# Side-chain swaps in a nanobody designed against YtxJ

The target was the bacillithiol system protein YtxJ from unclassified Planctomycetota.

Target sequence: MTTSREIQLPSDPAAAAAALREASMETDVVVFKKSPICPVSTRAEFEFKTWLKSVPDSETTRFAMIDVIAEKPLARGLTAELGIDHQSPQALWFSGGEMSWHDSHGALTRDRFAAGAGA

Starting nanobody, numbered sequentially rather than by an antibody scheme: QVQLVESGGGLVQAGGSLRLSCAASRRDIKLTRMAWFRQAPGKEREFVAKIRVKKNKETYGDSVKGRFTISRDKGKNTVYLQMDSLKPEDTAVYYCAALERNSGGRPRRSKFYWGQGTQVTVSS

Folding the sequences together gives this model.
């Protein structure tokens, strides 16, 4: 696990969105929103973490994790700031100072993360 | 509808080389990333190589780094995988994948495309 690529988000949704946009000017950043009580989220989290373990040394993409239960105001507020519906599990992909795309549920696979990652 | 079509697979002796190609069925779509994956019998599909189209930036899986080279044809939605110094462990079905570029400023769900795969068999 390359924990040096994990970024910590402010709890305020507007501040978190700003931080993600700023961070994405240097490298891609993926935000993974998870629920500890949902089997679909558990499977997606396994896929996400499996990708993180297999990341080649040259991969520069950074990431953040949001627990949608424990951090509910951030999880819901961030997607509201970004103008998209809240989902769980959900991945938000930031590149070049903007959120470029998002995926949820069954689309959250290690292959999708590997193909989409990069700076 | 977009399809990715792989070609160039086959049987080759260890130490040999093969070149795979992957072409999108439409030239009017803008792809931002194109990638190769592979799946050996009884194993999980694994990442092989990726190219970020606009920046021509390549990323390789650790098991193929130094032996495989990903490249693309400028002006076309075509990606190649040059595979050198092949080993029996490289035997797999190789899949092409591509991500459509989101250039509209408005976030949307990702559009990923997968090919049907091409068999590569490396004999000892």
């Amino acid at each position: 696990m390359t924990t040096s690529r994990e970024i910590q988000l402010p709890s305020d949704p507007a501040a978190a969105a700003a931080a993600l946009r700023e961070a994405s000017m240097e490298t891609d950043v993926v935000v993974f929103k998870k629920s500890p009580i949902c089997p679909v989220s558990t499977r997606a989290e396994f896929e996400f973490k499996t990708w993180l373990k297999s990341v080649p040394d040259s991969e520069t993409t950074r990431f953040a994790m949001i627990d949608v239960i424990a951090e509910k105001p951030l999880a819901r507020g961030l997607t509201a700031e970004l103008g998209i519906d809240h989902q769980s599990p959900q991945a938000l992909w930031f590149s070049g100072g903007e959120m470029s795309w998002h995926d949820s549920h069954g689309a959250l696979t290690r292959d999708r993360f590997a193909a989409g990652a990069g700076a | 509808q977009v399809q990715l079509v792989e070609s160039g697979g086959g049987l080759v002796q260890a130490g040999g080389s093969l070149r795979l190609s992957c072409a999108a069925s439409r030239r009017d779509i803008k792809l931002t990333r194109m990638a190769w994956f592979r799946q050996a019998p009884g194993k999980e599909r694994e990442f092989v190589a990726k190219i970020r189209v606009k920046k021509n930036k390549e990323t390789y899986g650790d098991s193929v780094k130094g032996r495989f080279t990903i490249s693309r044809d400028k002006g076309k939605n075509t990606v190649y995988l040059q595979m050198d110094s092949l080993k029996p462990e490289d035997t797999a079905v190789y899949y092409c994948a591509a991500l459509e570029r989101n250039s509209g400023g408005r976030p949307r769900r990702s559009k990923f495309y997968w090919g049907q795969g091409t068999q590569v068999t490396v004999s000892s």

All structures and binding effects described here were computed, not measured.

## CDR3 and CDR1

Trial 1 combined L99F, R108S and F112Y in the binder's CDR3. L99 had rested against target W101, R108 had made a backbone-to-backbone hydrogen bond with target H102, and F112 had covered R112 and A115 on the target's helix. For this binder, the swaps were predicted to hinder binding severely, and the starting design remained the baseline. The variant could not be placed reliably on the target, so no contacts were available to single out a cause.

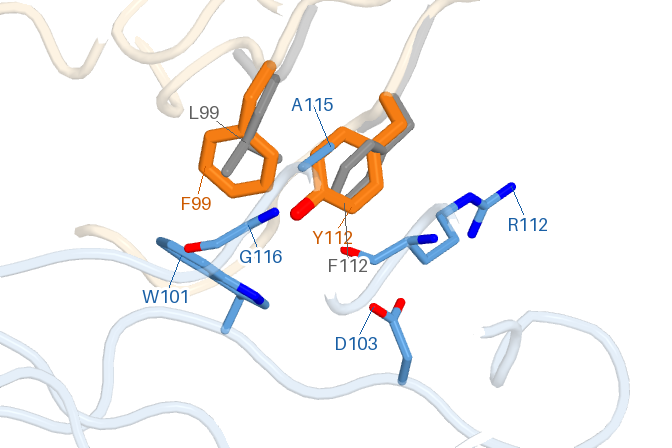
L99F and F112Y laid onto the earlier pose, with old side chains gray, new ones orange, and target W101, D103, R112, A115 and G116 blue. Each close-up shows one of several predicted models, with close polar atoms joined by dashes; some don't hold up in repeat predictions, and the text doesn't count them.

Trial 2 paired R33N in CDR1 with R108G. Binder R33 had formed a salt bridge with target D28 and a hydrogen bond to the backbone of target G116, while R108 had bonded to target H102. With these swaps, the binder likely ranked above the baseline, and both were carried forward. N33 gave up the salt bridge but bonded to the backbone of target A115 and G116. G108 kept the bond to H102, which required no side chain. A short amide may suit the exposed backbone at the helix end, although neither swap was tested alone.

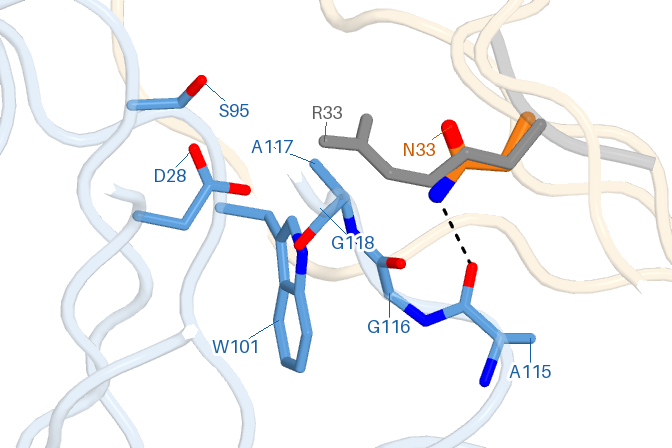
R33N, with target D28, S95, W101 and A115 through G118.

Trial 3 introduced S110G. Binder S110 had lain against target W101 and hydrogen-bonded to target H102, D103 and R112. Predicted affinity was roughly maintained, and the baseline kept its serine. G110 only grazed target W101 through D103, and binder N102 lost its bond to the backbone of target S100. The serine's bonds may have offered little net gain in this design, since polar groups must shed water to form them.

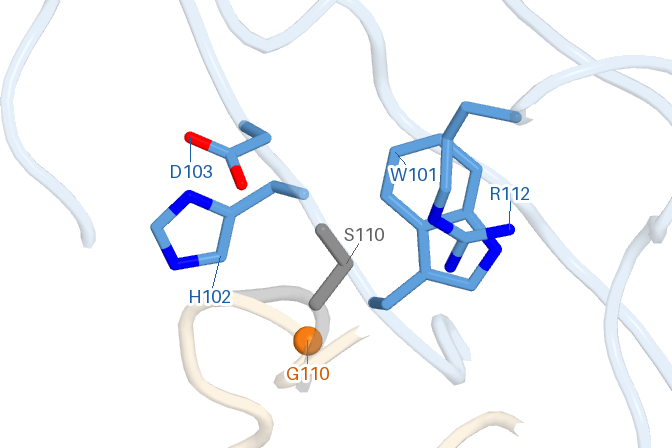
S110G, with target W101, H102, D103 and R112.

Trial 4 combined L99F, P107G and F112L. In the baseline, L99 had only brushed target W101 and G116, P107 had touched target M99, and F112 had covered target R112 and A115. The variant's modelled affinity probably rose above the baseline, and all three swaps were retained. F99 packed against target W101, A115, G116 and A119, L112 added target D111, and G107 made no lasting contact. Binder T32 reached target A119, while binder R52 lost its links to target D28 and S95. The phenyl ring plausibly filled the space between the tryptophan and the helix better than leucine, though the gain belonged to the swaps jointly. Its presence here also showed that trial 1 had not ruled out F99.

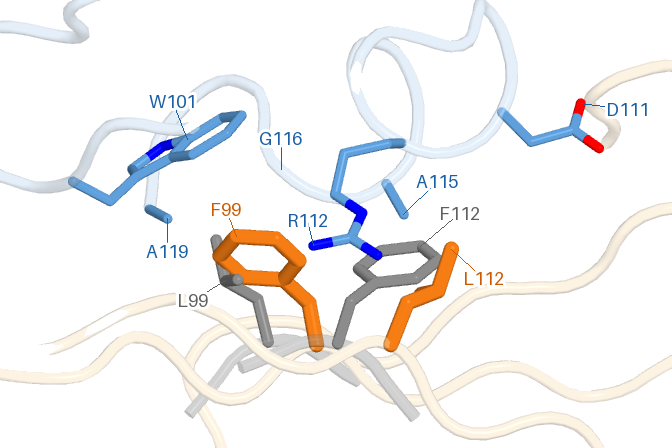
L99F and F112L, with target W101, D111, R112, A115, G116 and A119.

Trial 5 made F99Y and S110L. F99 had spanned target W101 and the helix end, and S110 had hydrogen-bonded to target D103 and R112. The pair was predicted to hinder binding greatly and was not kept. Y99 bonded to the backbone of target R112 and still touched A115, but left W101, G116 and A119. L110 leaned on target W101 without the serine's bonds, and binder L112 lost target A115. The added hydroxyl may have displaced the ring, while leucine put nonpolar bulk beside charged residues.

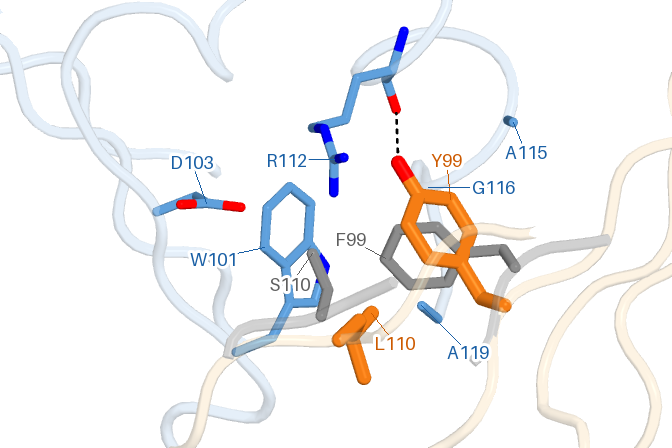
F99Y and S110L, with target W101, D103, R112, A115, G116 and A119.

## CDR2, CDR3 and the target's C-terminal tail

Trial 6 combined K50Y, R101H and G108Q. K50 had bonded to the backbone of target A114 and A117 and touched A115. R101 had bonded to the backbone of target S100 and lain against W101, and G108 had bonded to target H102. With these swaps, the binder likely ranked far below the baseline, which stood. No dependable bound model emerged. Losing lysine's ammonium group, well suited to the carbonyls at a helix end, was one possible cause among the three changes.

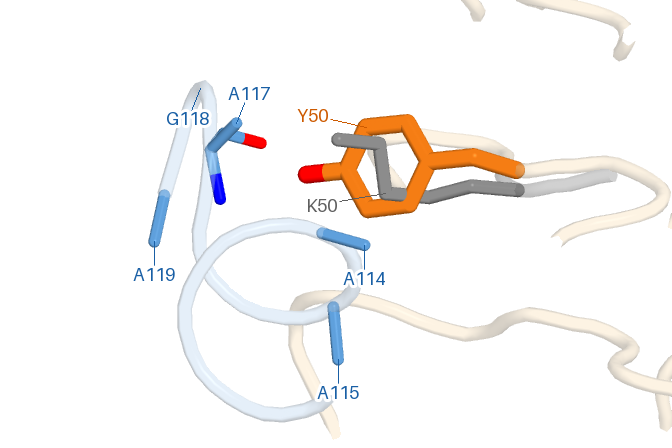
K50Y laid onto the earlier pose, with target A114, A115 and A117 through A119.

Trial 7 tested R52N alone. R52, in CDR2, had rested on target G118, its salt bridge having disappeared in trial 4. Predicted affinity improved, and the variant became the baseline. N52 hydrogen-bonded to the backbone of target G118. Elsewhere, binder F47 gained target P56, and S110 regained packing with target W101 and a backbone bond to D103. As at position 33, a compact amide seemed a better partner for exposed backbone than a long, flexible arginine.

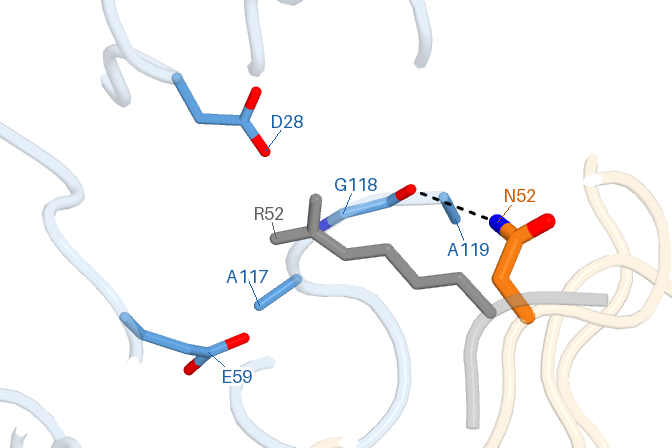
R52N, with target D28, E59 and A117 through A119.

Trial 8 combined K50Y, F99M and S110D. K50 had formed a salt bridge with target E59 alongside its backbone bonds, F99 had nestled among target W101, R112, A115, G116 and A119, and S110 had bonded to target D103 and R112. The variant's computed affinity probably sank far below the baseline, so it was dropped. Its position on the target was uncertain. Aspartate could have been repelled by target D103, but its effect could not be separated from those of the other swaps.

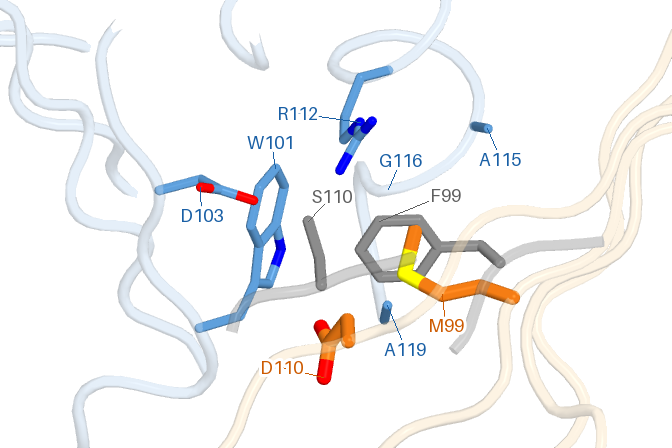
F99M and S110D laid onto the earlier pose, with target W101, D103, R112, A115, G116 and A119.

Trial 9 made N52H, F99V and R106S. N52 had bonded to target G118, F99 had filled the space beside target W101, and R106 had skimmed target G83, I84, M99 and H102. The set was predicted to hinder binding strongly and was discarded. H52 lost the backbone bond, V99 packed only against target R112, and S106 remained peripheral. The losses at positions 52 and 99 plausibly outweighed a new salt bridge from binder K55 to target D28.

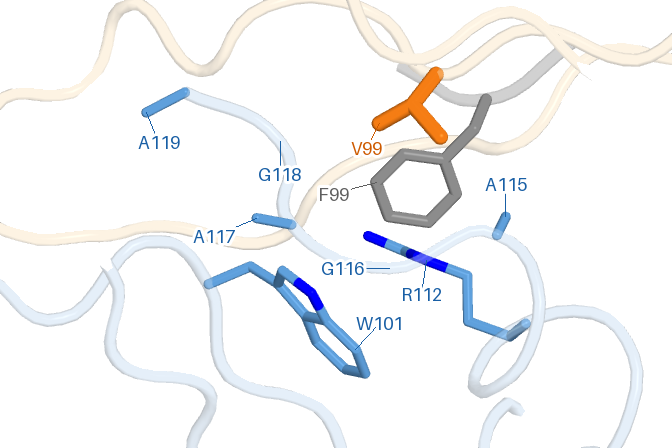
F99V, with target W101, R112 and A115 through A119.

## CDR3 along the target's strand and helix

Trial 10 introduced G107I and G108I. G107 had passed lightly over target M99 through H102, and G108 had paired with the backbone of H102. With both isoleucines, the binder likely ranked far below the baseline, and the glycines stayed. No trustworthy complex was obtained. Adjacent β-branched residues may have prevented the loop from following the target's strand.

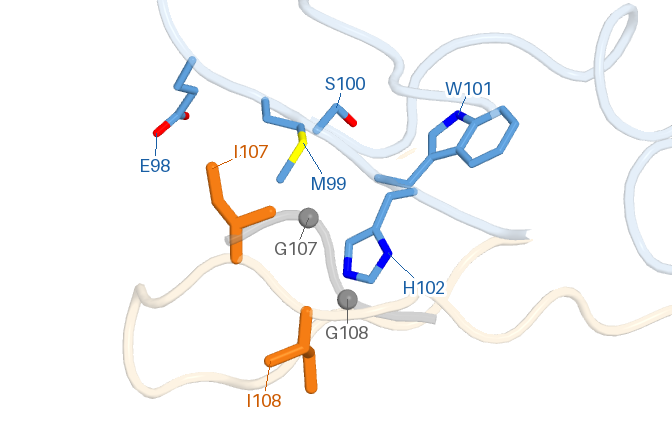
G107I and G108I, with target E98 through H102.

Trial 11 combined G108Y, S110G and K111Y. G108 had bonded to target H102, S110 had engaged target W101, D103 and R112, and K111 had scarcely reached target R112. Predicted affinity worsened sharply, leaving the baseline unchanged. Y108 preserved the backbone pairing, Y111 stayed marginal, and G110 kept only a backbone bond to target R112. Binder N33 and F47 lost target A119 and P56, respectively. Because S110G had been about neutral in an earlier design, the contacts did not clearly explain so large a drop.

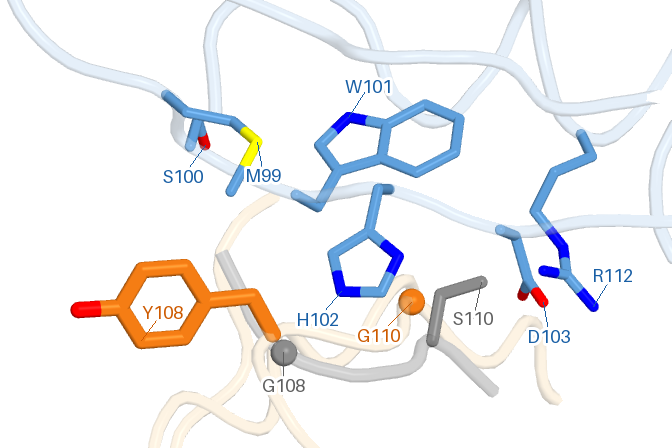
S110G and G108Y, with target M99 through D103 and R112.

Trial 12 isolated F99V, replacing the ring that had touched target W101, R112, A115, G116 and A119. The variant's modelled affinity probably fell below the baseline, and F99 was kept. V99 reached only target R112, and binder K50 lost its bond to target A117. Valine was apparently too short to bridge strand and helix. The drop was milder than in trial 9, suggesting that N52H, R106S or both had added to the loss there.

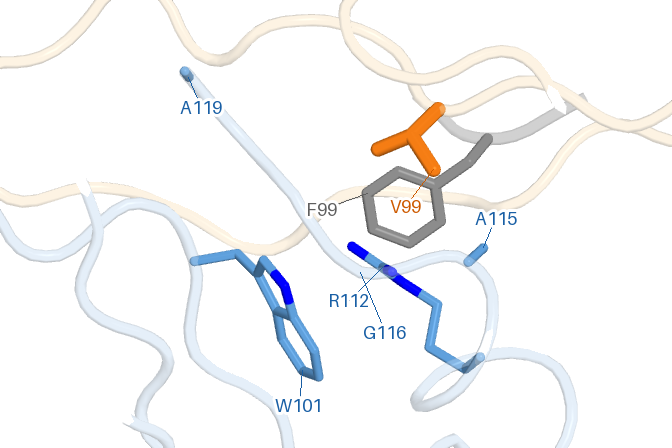
F99V, with target W101, R112, A115, G116 and A119.

Trial 13 paired K50L with L112Y. K50 had linked target E59 with the backbone of A114 and A117, and binder L112 had lain across target D111, R112 and A115. These swaps were predicted to hinder binding severely and were not adopted. The nanobody took up a different pose, with L50 against target G97 and Y112 against target M25 through T27, hydrogen-bonded to D28. The move suggested that the original site poorly tolerated the lost charge, the larger ring or both.

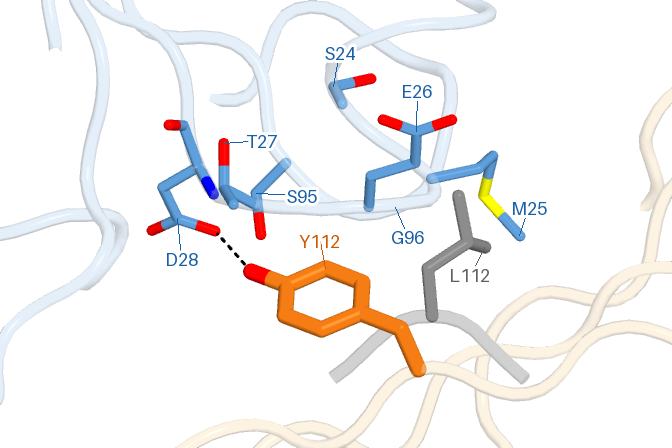
L112Y with the old binder laid onto the new pose, beside target S24 through D28, S95 and G96.

Trial 14 made F99M and L112M. F99 had reached from target W101 across the helix to A119, and L112 had covered target D111, R112 and A115. With the methionines, the binder likely ranked far below the baseline, which was retained. Binder M112 kept leucine's partners, whereas binder M99 held the helix but lost target W101 and A119. Binder N33 also lost target A117 and A119. A flexible chain seemed a poor substitute for the flat ring, although M112 could have contributed.

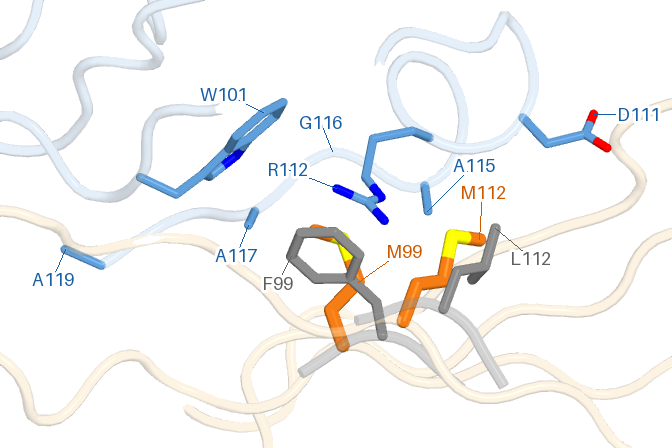
F99M and L112M, with target W101, D111, R112, A115 through A117 and A119.

Trial 15 tested F99Y alone, adding a hydroxyl to the ring seated between target W101 and the helix. Predicted affinity worsened greatly, and phenylalanine stayed. The variant had no reliable placement on the target. A snug, largely nonpolar site may have been unable to accommodate the hydroxyl, consistent with the altered ring contacts in trial 5.

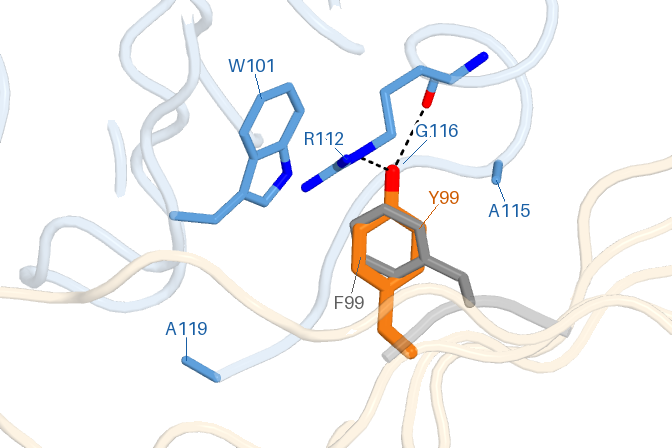
F99Y, with target W101, R112, A115, G116 and A119.

Trial 16 introduced S110T. S110 had touched target W101 and bonded to target D103 and R112 through both backbone and side chain. The variant's computed affinity probably sank far below the baseline, and it was set aside. T110 kept target W101 and R112 but lost D103, while binder N33, F47 and K50 lost target A119, P56 and A117, respectively. Since glycine had earlier given up the D103 bonds at little cost, crowding by the extra methyl group was a likelier cause than those bonds alone.

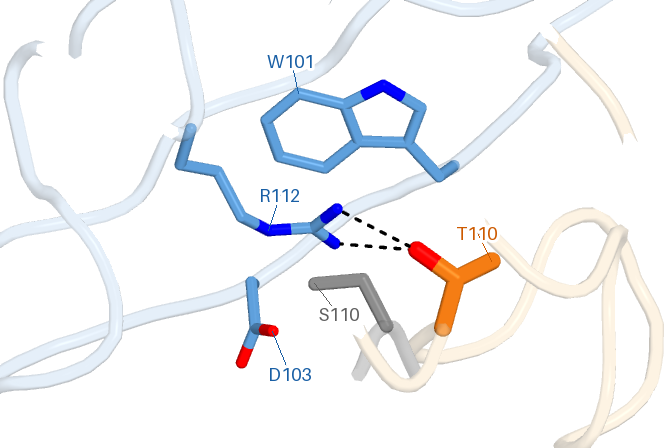
S110T, with target W101, D103 and R112.

## CDR1 and CDR2 beside the target's loops

Trial 17 paired N33W with T59L. N33 had bonded to the backbone of target A115 and A117 and touched A119, and T59 had rested on target P56. The pair was predicted to hinder binding greatly, and the baseline stood. No convincing bound arrangement was found. Tryptophan may have been too bulky for the amide's place at the helix end, but T59L was not tested separately.

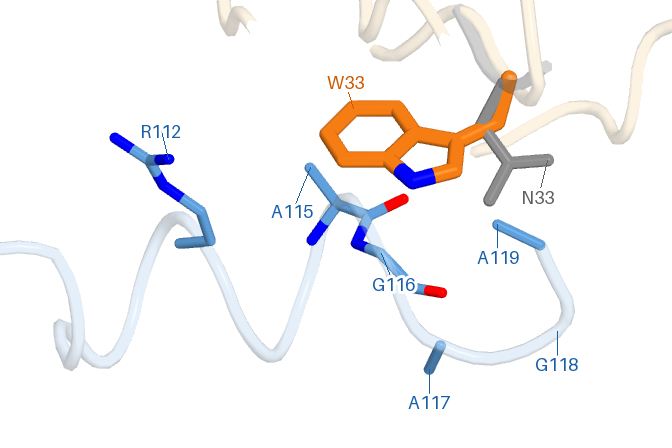
N33W laid onto the earlier pose, with target R112 and A115 through A119.

## The interface as a whole

The best design came from trial 7. It carried R33N, R52N, L99F, P107G, R108G and F112L, and was predicted to bind far better than the starting nanobody.

Final sequence: QVQLVESGGGLVQAGGSLRLSCAASRRDIKLTNMAWFRQAPGKEREFVAKINVKKNKETYGDSVKGRFTISRDKGKNTVYLQMDSLKPEDTAVYYCAAFERNSGGRGGRSKLYWGQGTQVTVSS

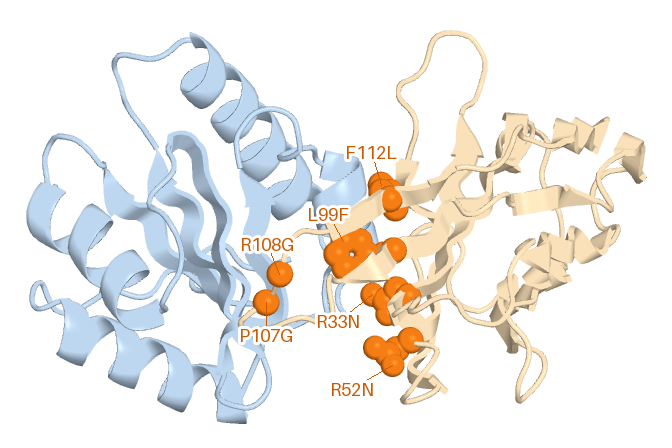
The final complex, with the target pale blue, the binder pale orange and side chains that differ from the start as orange spheres.

The predictions favored phenylalanine at binder position 99, between target W101 and the helix end, with leucine at 112 alongside it on the helix. Along the target's exposed backbone from A114 to G118, they favored hydrogen-bond donors: asparagine at 33 and 52, and lysine at 50, which also paired with target E59. Beside the target's strand, they favored small residues, with glycine at 107 and 108 and serine at 110. Binder R101 and R109 engaged that strand too, while framework F37, R45, F47 and W114 met target D111, A114 and A115. Single swaps supported the preferences at 52, 99 and 110; the others rested on combined swaps or modelled contacts alone.

The predictions argued most directly against valine or tyrosine at 99 and threonine at 110. Less directly, they disfavored methionine at 99, replacing K50, tyrosine at 112, leucine or aspartate at 110, and bulky hydrophobic residues at 33, 107 or 108.